Substitutions in a minibinder against a chemoreceptor zinc-binding domain protein

The target was a chemoreceptor zinc-binding domain-containing protein from a Rhodospirillaceae bacterium.

Target sequence: MVMKFHELVKAHFAWRNNLLNEIKNGVTEQMILDTHKDDLCAIGHWFHGEGQNLFAGVAEFEAAKIAHAQFHQSVALSLSEDAALAGDEQFDVMLKAFRSLNDKIGHMD

Starting minibinder: SALREIERLRKSLAALDPSDPDHEDNVFELMIDAYLVVSSLKRVTPEVKQAYRAHMKEVRAALPDPESRETADSAFAGAERIFARLEARQ

Co-folded model of the target and the binder:
């Protein structure tokens, strides 16, 4: 199933907002480890599963997958360093990559 | 310019048909487009902030679902953090 662009974006705004709320209660080592993993969230599951099956080798897909992984890595690093910059700039980069992927997929369908 | 683009998005939002089965999706597209304008800024002006804030008030009013409104609030908070970061540098 191809996820709609705005559903991808909604999911990551919600994910980020939830994380920002959770860090108010303290950052744990398990939280850092889980945040680092790019395959636990719904869109990560898509990138590593159905999305990979459909779009492997498409430049925009590969770039979005990398940007998503880099976002997770950036957030995890921020958590380990005291969360003041919870990956805001890498989040913006990821959203632009998602937009590019959506533009490509919409023409490929 | 960023101001012109945000004002274009506000006009597009005002022209949407609420009875369209895709209405909420269309509102989200206009929300996301405005966020991407903000995220691409190198400098921010009071006029751009005012236009973005007005747009997001209108976006939030157009969303019927509490979860959708929370998403809009998260995007708004993110854009405000971008404004603060830019103002600290300029």
């Amino acid at each position: 199933m191809v996820m709609k662009f705005h559903e991808l974006v909604k999911a990551h705004f919600a994910w980020r907002n939830n994380l920002l709320n959770e860090i108010k209660n303290g950052v744990t080592e398990q939280m850092i480890l889980d945040t680092h993993k790019d395959d636990l969230c719904a869109i990560g599951h898509w990138f590593h599963g159905e999305g990979q099956n459909l779009f492997a080798g498409v430049a925009e897909f590969e770039a979005a997958k990398i940007a998503h992984a880099q976002f997770h890595q950036s957030v995890a690093l921020s958590l380990s360093e005291d969360a003041a910059l919870a990956g805001d700039e890498q989040f913006d980069v990821m959203l632009k990559a998602f937009r590019s992927l959506n533009d490509k997929i919409g023409h490929m369908d | 310019s960023a101001l012109r683009e945000i004002e274009r998005l506000r006009k597009s939002l005002a022209a949407l048909d609420p009875s369209d089965p895709d209405h909420e999706d269309n509102v989200f597209e206009l929300m996301i487009d405005a966020y991407l304008v903000v995220s691409s800024l190198k400098r921010v002006t009071p006029e751009v902030k005012q236009a973005y804030r007005a747009h997001m008030k209108e976006v939030r009013a157009a969303l019927p679902d509490p979860e959708s409104r929370e998403t809009a609030d998260s995007a708004f908070a993110g854009a405000e953090r971008i404004f603060a970061r830019l103002e600290a540098r300029q």

All structures and binding outcomes described here came from computation, not from experiment.

The first mutant was D25G, in the binder's helix 2, where Asp25 formed a salt bridge with target Lys4 and lay against target His6, hydrogen-bonding to it. Computed binding was essentially unchanged, so the starting design remained the reference, the best design so far. Glycine only grazed His6, which suggested that the aspartate's polar contacts brought little net benefit.

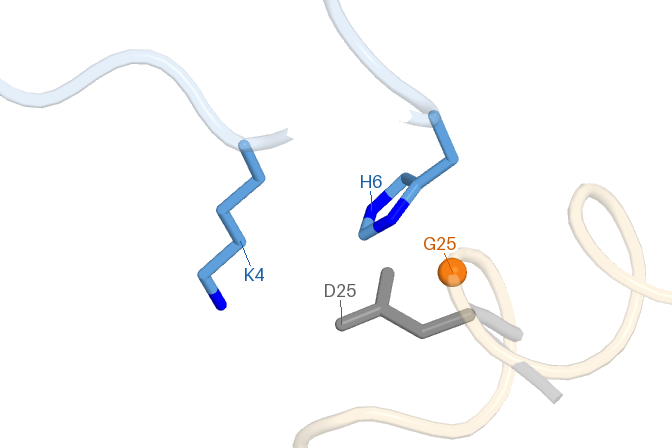
D25G beside target Lys4 and His6, with the old side chain in gray, the new residue in orange and the target's residues in blue. These views use one predicted model apiece and draw its polar contacts as dashes; only those that persist from model to model count as bonds in the text.

F28H, also in helix 2, replaced a phenylalanine that rested on target Lys10. Predicted binding stayed about level. The histidine kept that contact and added a hydrogen bond to the lysine, perhaps gaining only about as much as it cost to strip water from the two polar groups.

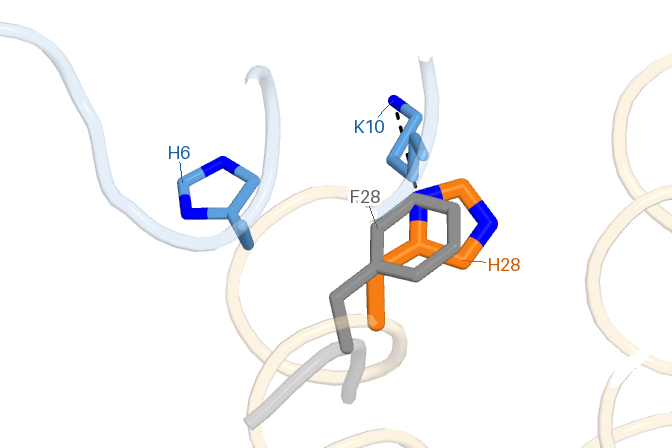
F28H with target His6 and Lys10.

In helix 4, I82F changed an isoleucine that only brushed target Asp92. The substitution made no real difference to computed binding. The phenylalanine reached Asp92 no better, so the larger hydrophobic side chain apparently found nothing new to bury.

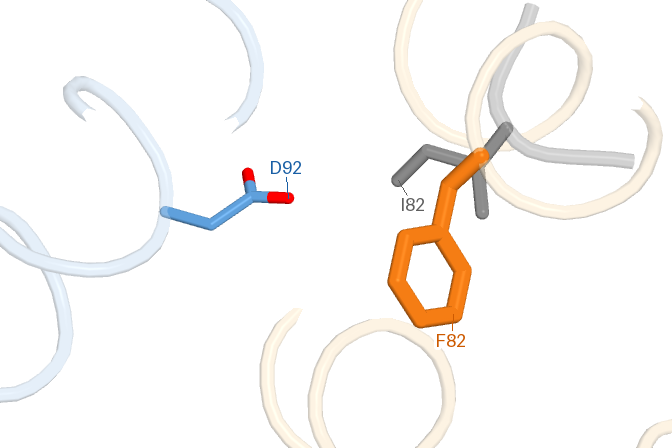
I82F near target Asp92.

L36F put a ring in place of a helix 2 leucine that leaned on target Arg99. Modelled binding held steady. Phe36 spread across target Lys96 and Leu95 as well as Arg99, but binder Glu29 lost its salt bridge to that arginine, and the gain and loss may have cancelled.

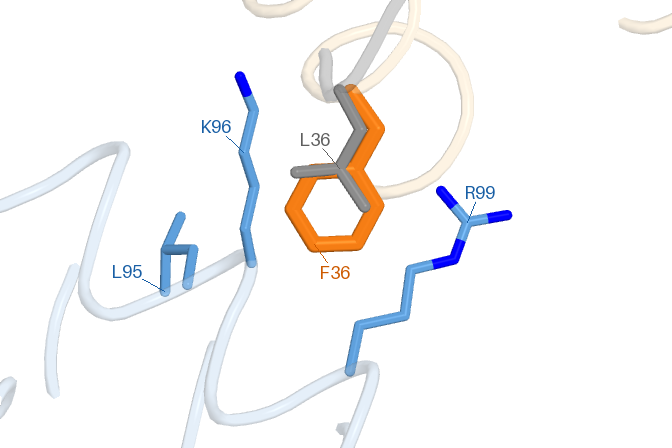
L36F with target Leu95, Lys96 and Arg99.

D25E lengthened the acidic side chain that engaged target Lys4 and His6. It was predicted to leave binding much as it was. The glutamate retained the salt bridge and still touched His6, though without the hydrogen bond. As with glycine, that bond seemed dispensable.

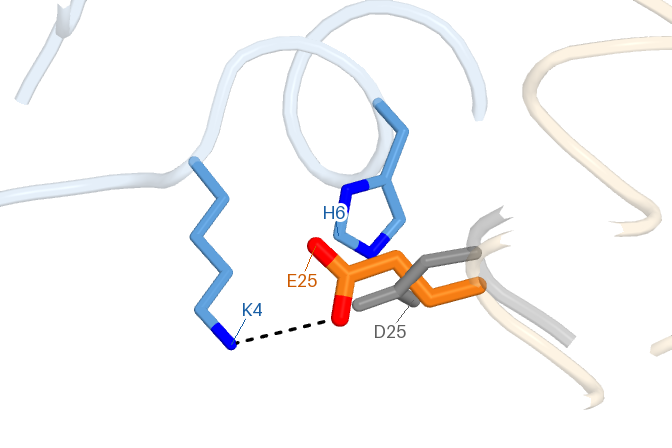
D25E beside target Lys4 and His6.

Y35E exchanged a helix 2 tyrosine that lay against target Phe13, Asp92 and Leu95 and hydrogen-bonded to Asp92. Computed binding went up, and this mutant became the reference. The local contacts did not explain it, since Glu35 gave up the ring's packing and put a negative charge near Asp92. The binder had shifted, however: its Glu24 now met target His6, and its Asp25 left target Lys4's charge to touch target Phe5 and hydrogen-bond to that residue's backbone. Removing the bulky ring may have allowed a better overall seating.

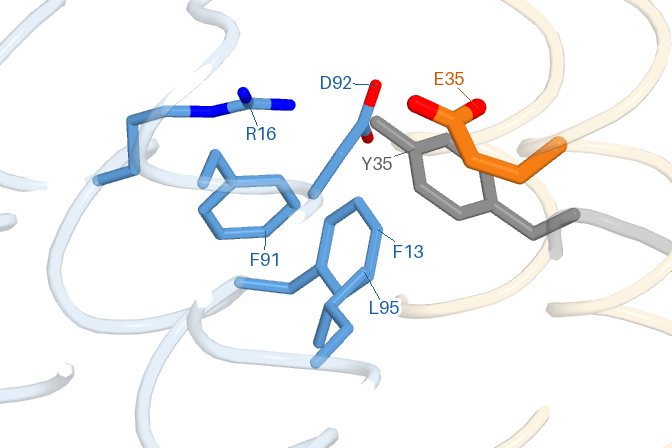
Y35E with target Phe13, Arg16, Phe91, Asp92 and Leu95.

On the Y35E background, I32F enlarged a helix 2 residue nestled among target Phe5, Val9 and Leu95. Computed binding went down sharply. The complex could not be modelled with confidence, so there were no new contacts to trust. The likeliest reading was that a rigid ring did not suit the hydrophobic space the isoleucine had occupied.

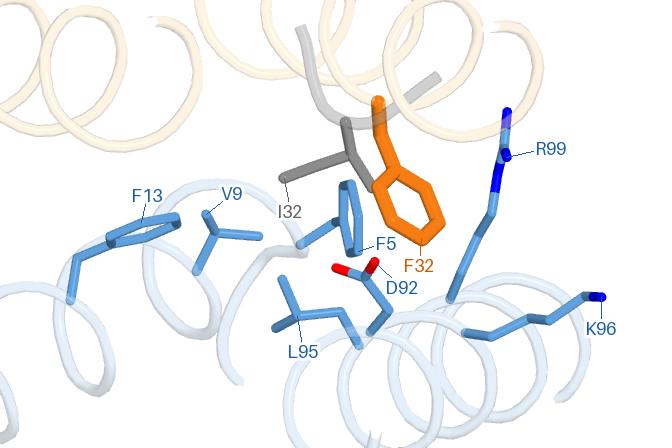
I32F on the Y35E background, with target residues including Phe5, Val9 and Leu95.

Next door, M31K replaced a methionine that, in the reference, only skimmed target Val9. This was predicted to impair binding severely. Again the binder had no reliable placement, and so slight a contact could hardly account for the loss. A charge may have been unwelcome beside the target's hydrophobic patch, or the methionine may have supported the binder's own fold.

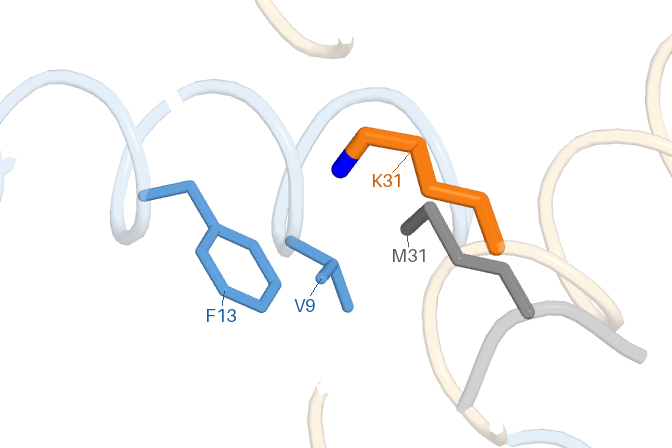
M31K near target Val9 and Phe13.

A75L added bulk to helix 4 where an alanine sat against target Phe13. Predicted binding scarcely moved. The leucine stayed on Phe13 and binder Ser74 joined it there, while helix 2 lost contacts with target Asp92 and its Glu29 traded a salt bridge to target Arg99 for a hydrogen bond to Asn102. There seemed to be room for leucine, but no net reward.

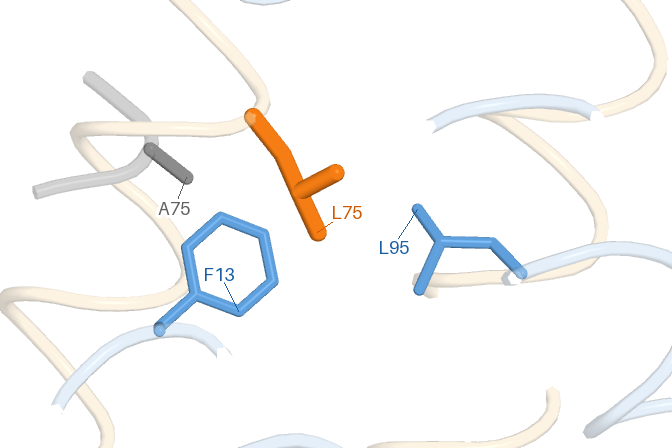
A75L with target Phe13 and Leu95.

I82R introduced a positive charge at a helix 4 isoleucine that by now made only glancing contact with target Gly87. The substitution was predicted to diminish binding. Arg82 did form a salt bridge with target Asp92, and binder Arg81 formed another with target Asp88, but the binder moved and its Asp25 lost hold of target Phe5. Since phenylalanine had been tolerated here in the starting design, the trouble was probably less a matter of size than of a new ion pair favoring a poorer seating.

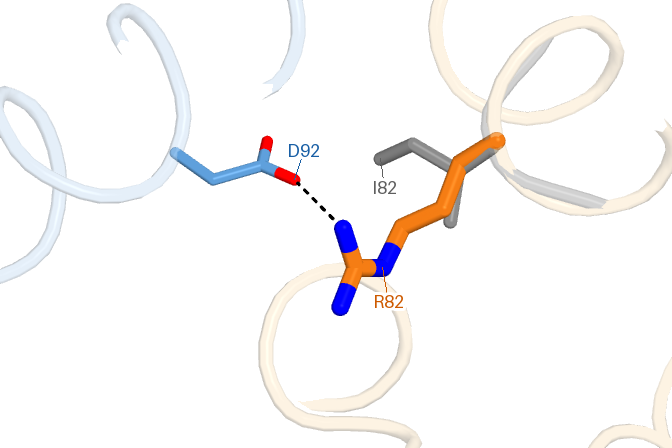
I82R with target Asp92, the old binder superimposed on the new pose.

S68W swapped a small helix 4 serine, hydrogen-bonded to target Lys10, for tryptophan. Computed binding went down a long way. The indole lay against target His6 and Lys10, but the pose changed, separating binder Glu24 from His6 and binder Asp25 from target Phe5. The large ring probably acted as a wedge, making its own contacts at the expense of those near the start of helix 2.

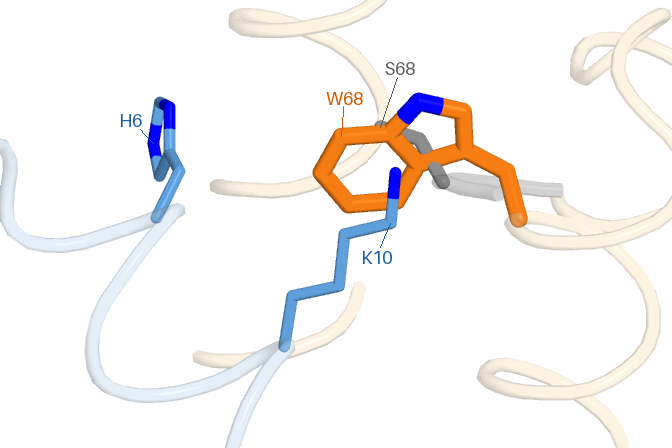
S68W beside target His6 and Lys10.

E35R reversed the charge of the binder glutamate that sat close to target Asp92. It was predicted to improve binding, and the arginine was carried forward in the new reference. Arg35 formed a salt bridge with Asp92, and turning a repulsion into an attraction was the simplest explanation. Like glutamate, arginine was also flexible where the original tyrosine had been rigid. Elsewhere, binder Ser39 settled against Asp92 and binder Ser74 against target Phe13, while binder Glu29 exchanged its ion pair with target Arg99 for a hydrogen bond to Asn102.

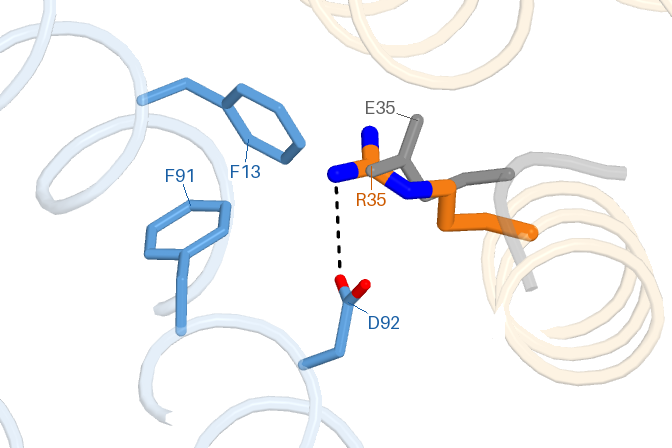
E35R with target Phe13, Phe91 and Asp92.

With Arg35 in place, T71Y altered a helix 4 threonine tucked against target Lys10 and Phe13. The result was a large drop in computed binding. The tyrosine kept both neighbors and reached target Ala14, but binder Asp25 lost its hydrogen bonds to the backbone of target Phe5 and His6, and binder Glu24 came off His6. Much as with S68W, bulk on this stretch of helix 4 appeared to disturb the fit of helix 2.

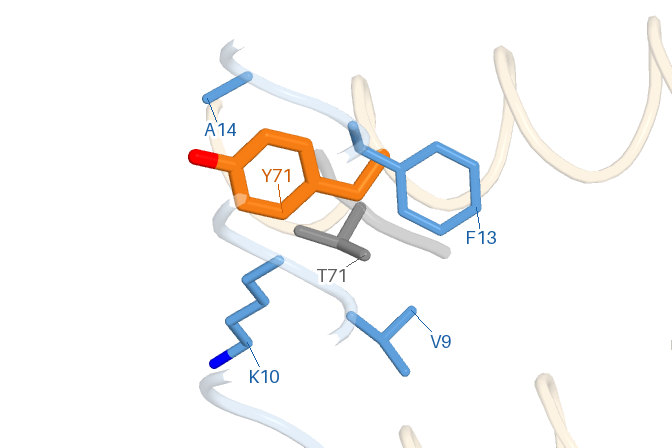
T71Y with target Val9, Lys10, Phe13 and Ala14.

I32F then came up on the Arg35 background, where the isoleucine still contacted target Phe5, Val9 and Leu95. Once more it was predicted to impair binding greatly. This time the ring could be placed, touching target Phe5, His6, Val9 and Phe13 but no longer packing against Leu95, and binder Asp25 lost its hydrogen bonds to the target backbone. Two losses on different backgrounds suggested that phenylalanine was too bulky here, however many neighbors it reached.

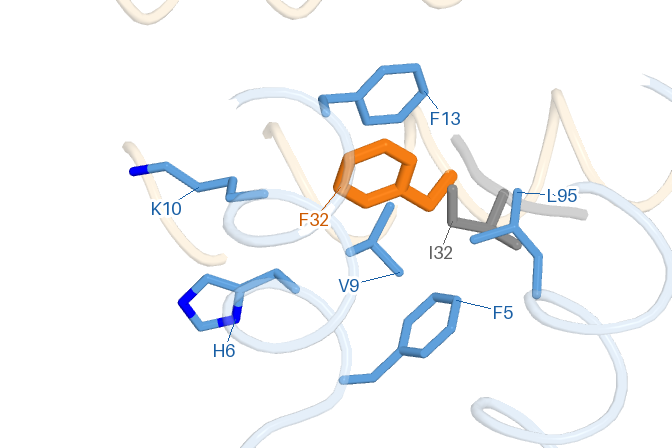
I32F on the Arg35 background, with target residues including Phe5, His6, Val9, Phe13 and Leu95.

S39H replaced a helix 2 serine that abutted target Asp92. Modelled binding was about the same as for the reference. The histidine hydrogen-bonded to Asp92 and extended to target Glu89, but these polar contacts probably lay too near the solvent to add much.

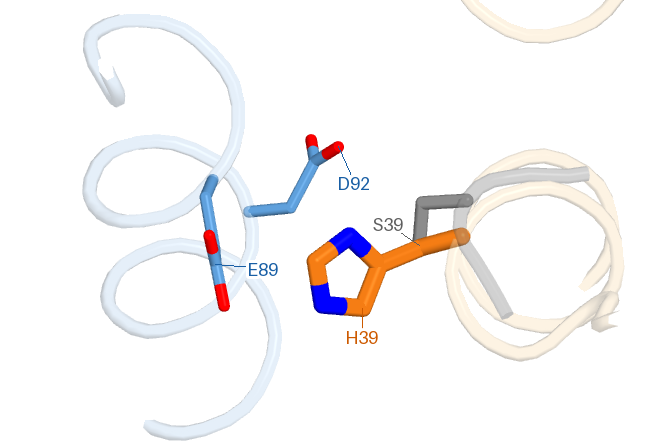
S39H beside target Glu89 and Asp92.

I32V trimmed one carbon from the isoleucine lying among target Phe5, Val9 and Leu95. Computed binding showed no clear change. Valine kept Phe5 and Val9 and touched target Arg99 instead of Leu95. The position thus seemed to accept a slightly smaller branched side chain far more readily than an aromatic one.

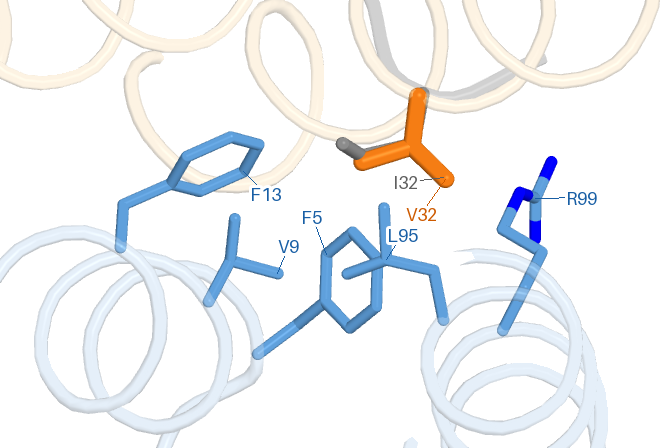
I32V with target Phe5, Val9, Phe13, Leu95 and Arg99.

D25L put a hydrophobic residue in place of the aspartate, which in the reference touched target Lys4 and hydrogen-bonded to the backbone of target Phe5 and His6 and to the His6 side chain. The substitution was predicted to boost binding, and this mutant became the reference. Leu25 lay against target Phe5 and His107, and binder Glu29 gained a hydrogen bond to His107. Burying nonpolar surface was probably worth more than the polar contacts given up. That fitted the neutral results for glycine and glutamate, neither of which offered such a surface, although both were tried in the earlier pose.

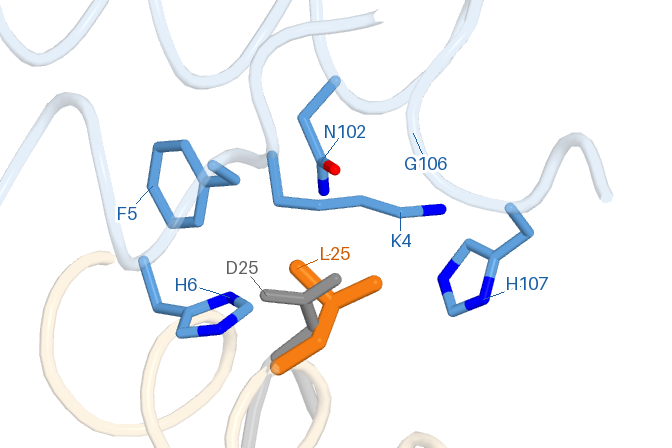
D25L with target Lys4, Phe5, His6, Asn102, Gly106 and His107.

On the design carrying Leu25 and Arg35, T71I replaced the threonine against target Lys10 and Phe13 with a somewhat larger, nonpolar residue. Computed binding went down steeply. The isoleucine had the same neighbors, yet binder Leu25 lost target Phe5 and His107, and binder Phe28 also came off Phe5. Together with T71Y, this suggested that the site needed threonine's small size, or perhaps its particular hydroxyl, for helix 2 to sit properly.

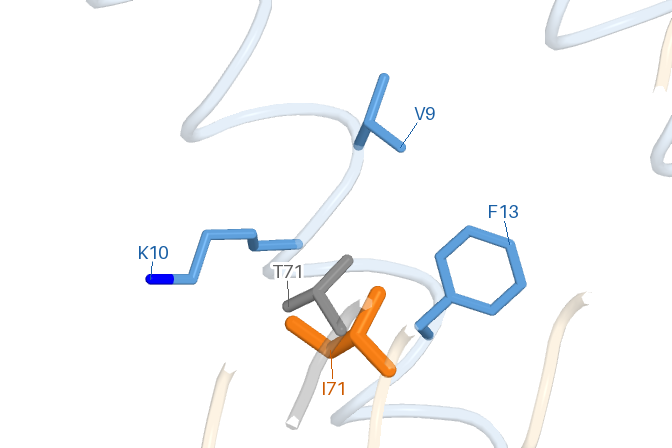
T71I with target Val9, Lys10 and Phe13.

The best design overall was D25L/Y35R, with position 35 having passed through glutamate on the way. Its predicted binding was far better than that of the starting design, and its interface was modelled with confidence.

Final sequence: SALREIERLRKSLAALDPSDPDHELNVFELMIDARLVVSSLKRVTPEVKQAYRAHMKEVRAALPDPESRETADSAFAGAERIFARLEARQ

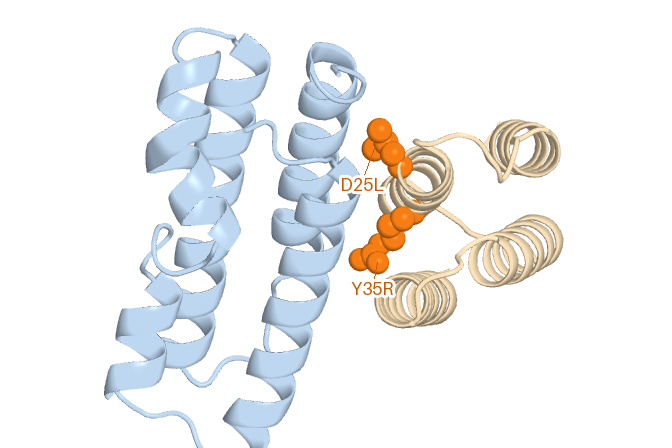
The whole final complex, with the target in pale blue, the binder in pale orange and the side chains of D25L/Y35R as orange spheres.

Taken together, the predictions favored a binder whose helix 2 covered the target's hydrophobic patch around Phe5, Val9 and Leu95. On the binder, that meant leucine at 25, a ring at 28 (phenylalanine, though histidine was tolerated in the starting design) and a compact branched residue at 32, either isoleucine or valine. At 35 they favored arginine, flexible and opposite in charge to target Asp92. On helix 4, binder Thr71, Ser74 and Ala75 lay against target Phe13, with threonine preferred at 71 and room for leucine at 75. Complementary charges surrounded this core in the final model, with binder Glu24 and Asp65 paired to target Lys10, binder Asp33 to target Arg99, and binder Arg81 and Arg85 to target Asp88, though none of these was tested by substitution.

The predictions disfavored phenylalanine at binder position 32, lysine at 31, larger side chains at 68 and 71, and arginine at 82. Extra contacts from 36 and 39 brought no clear gain. A new salt bridge or a broader ring contact generally did not pay in computed binding when it loosened the start of helix 2 from target Phe5 and its neighbors.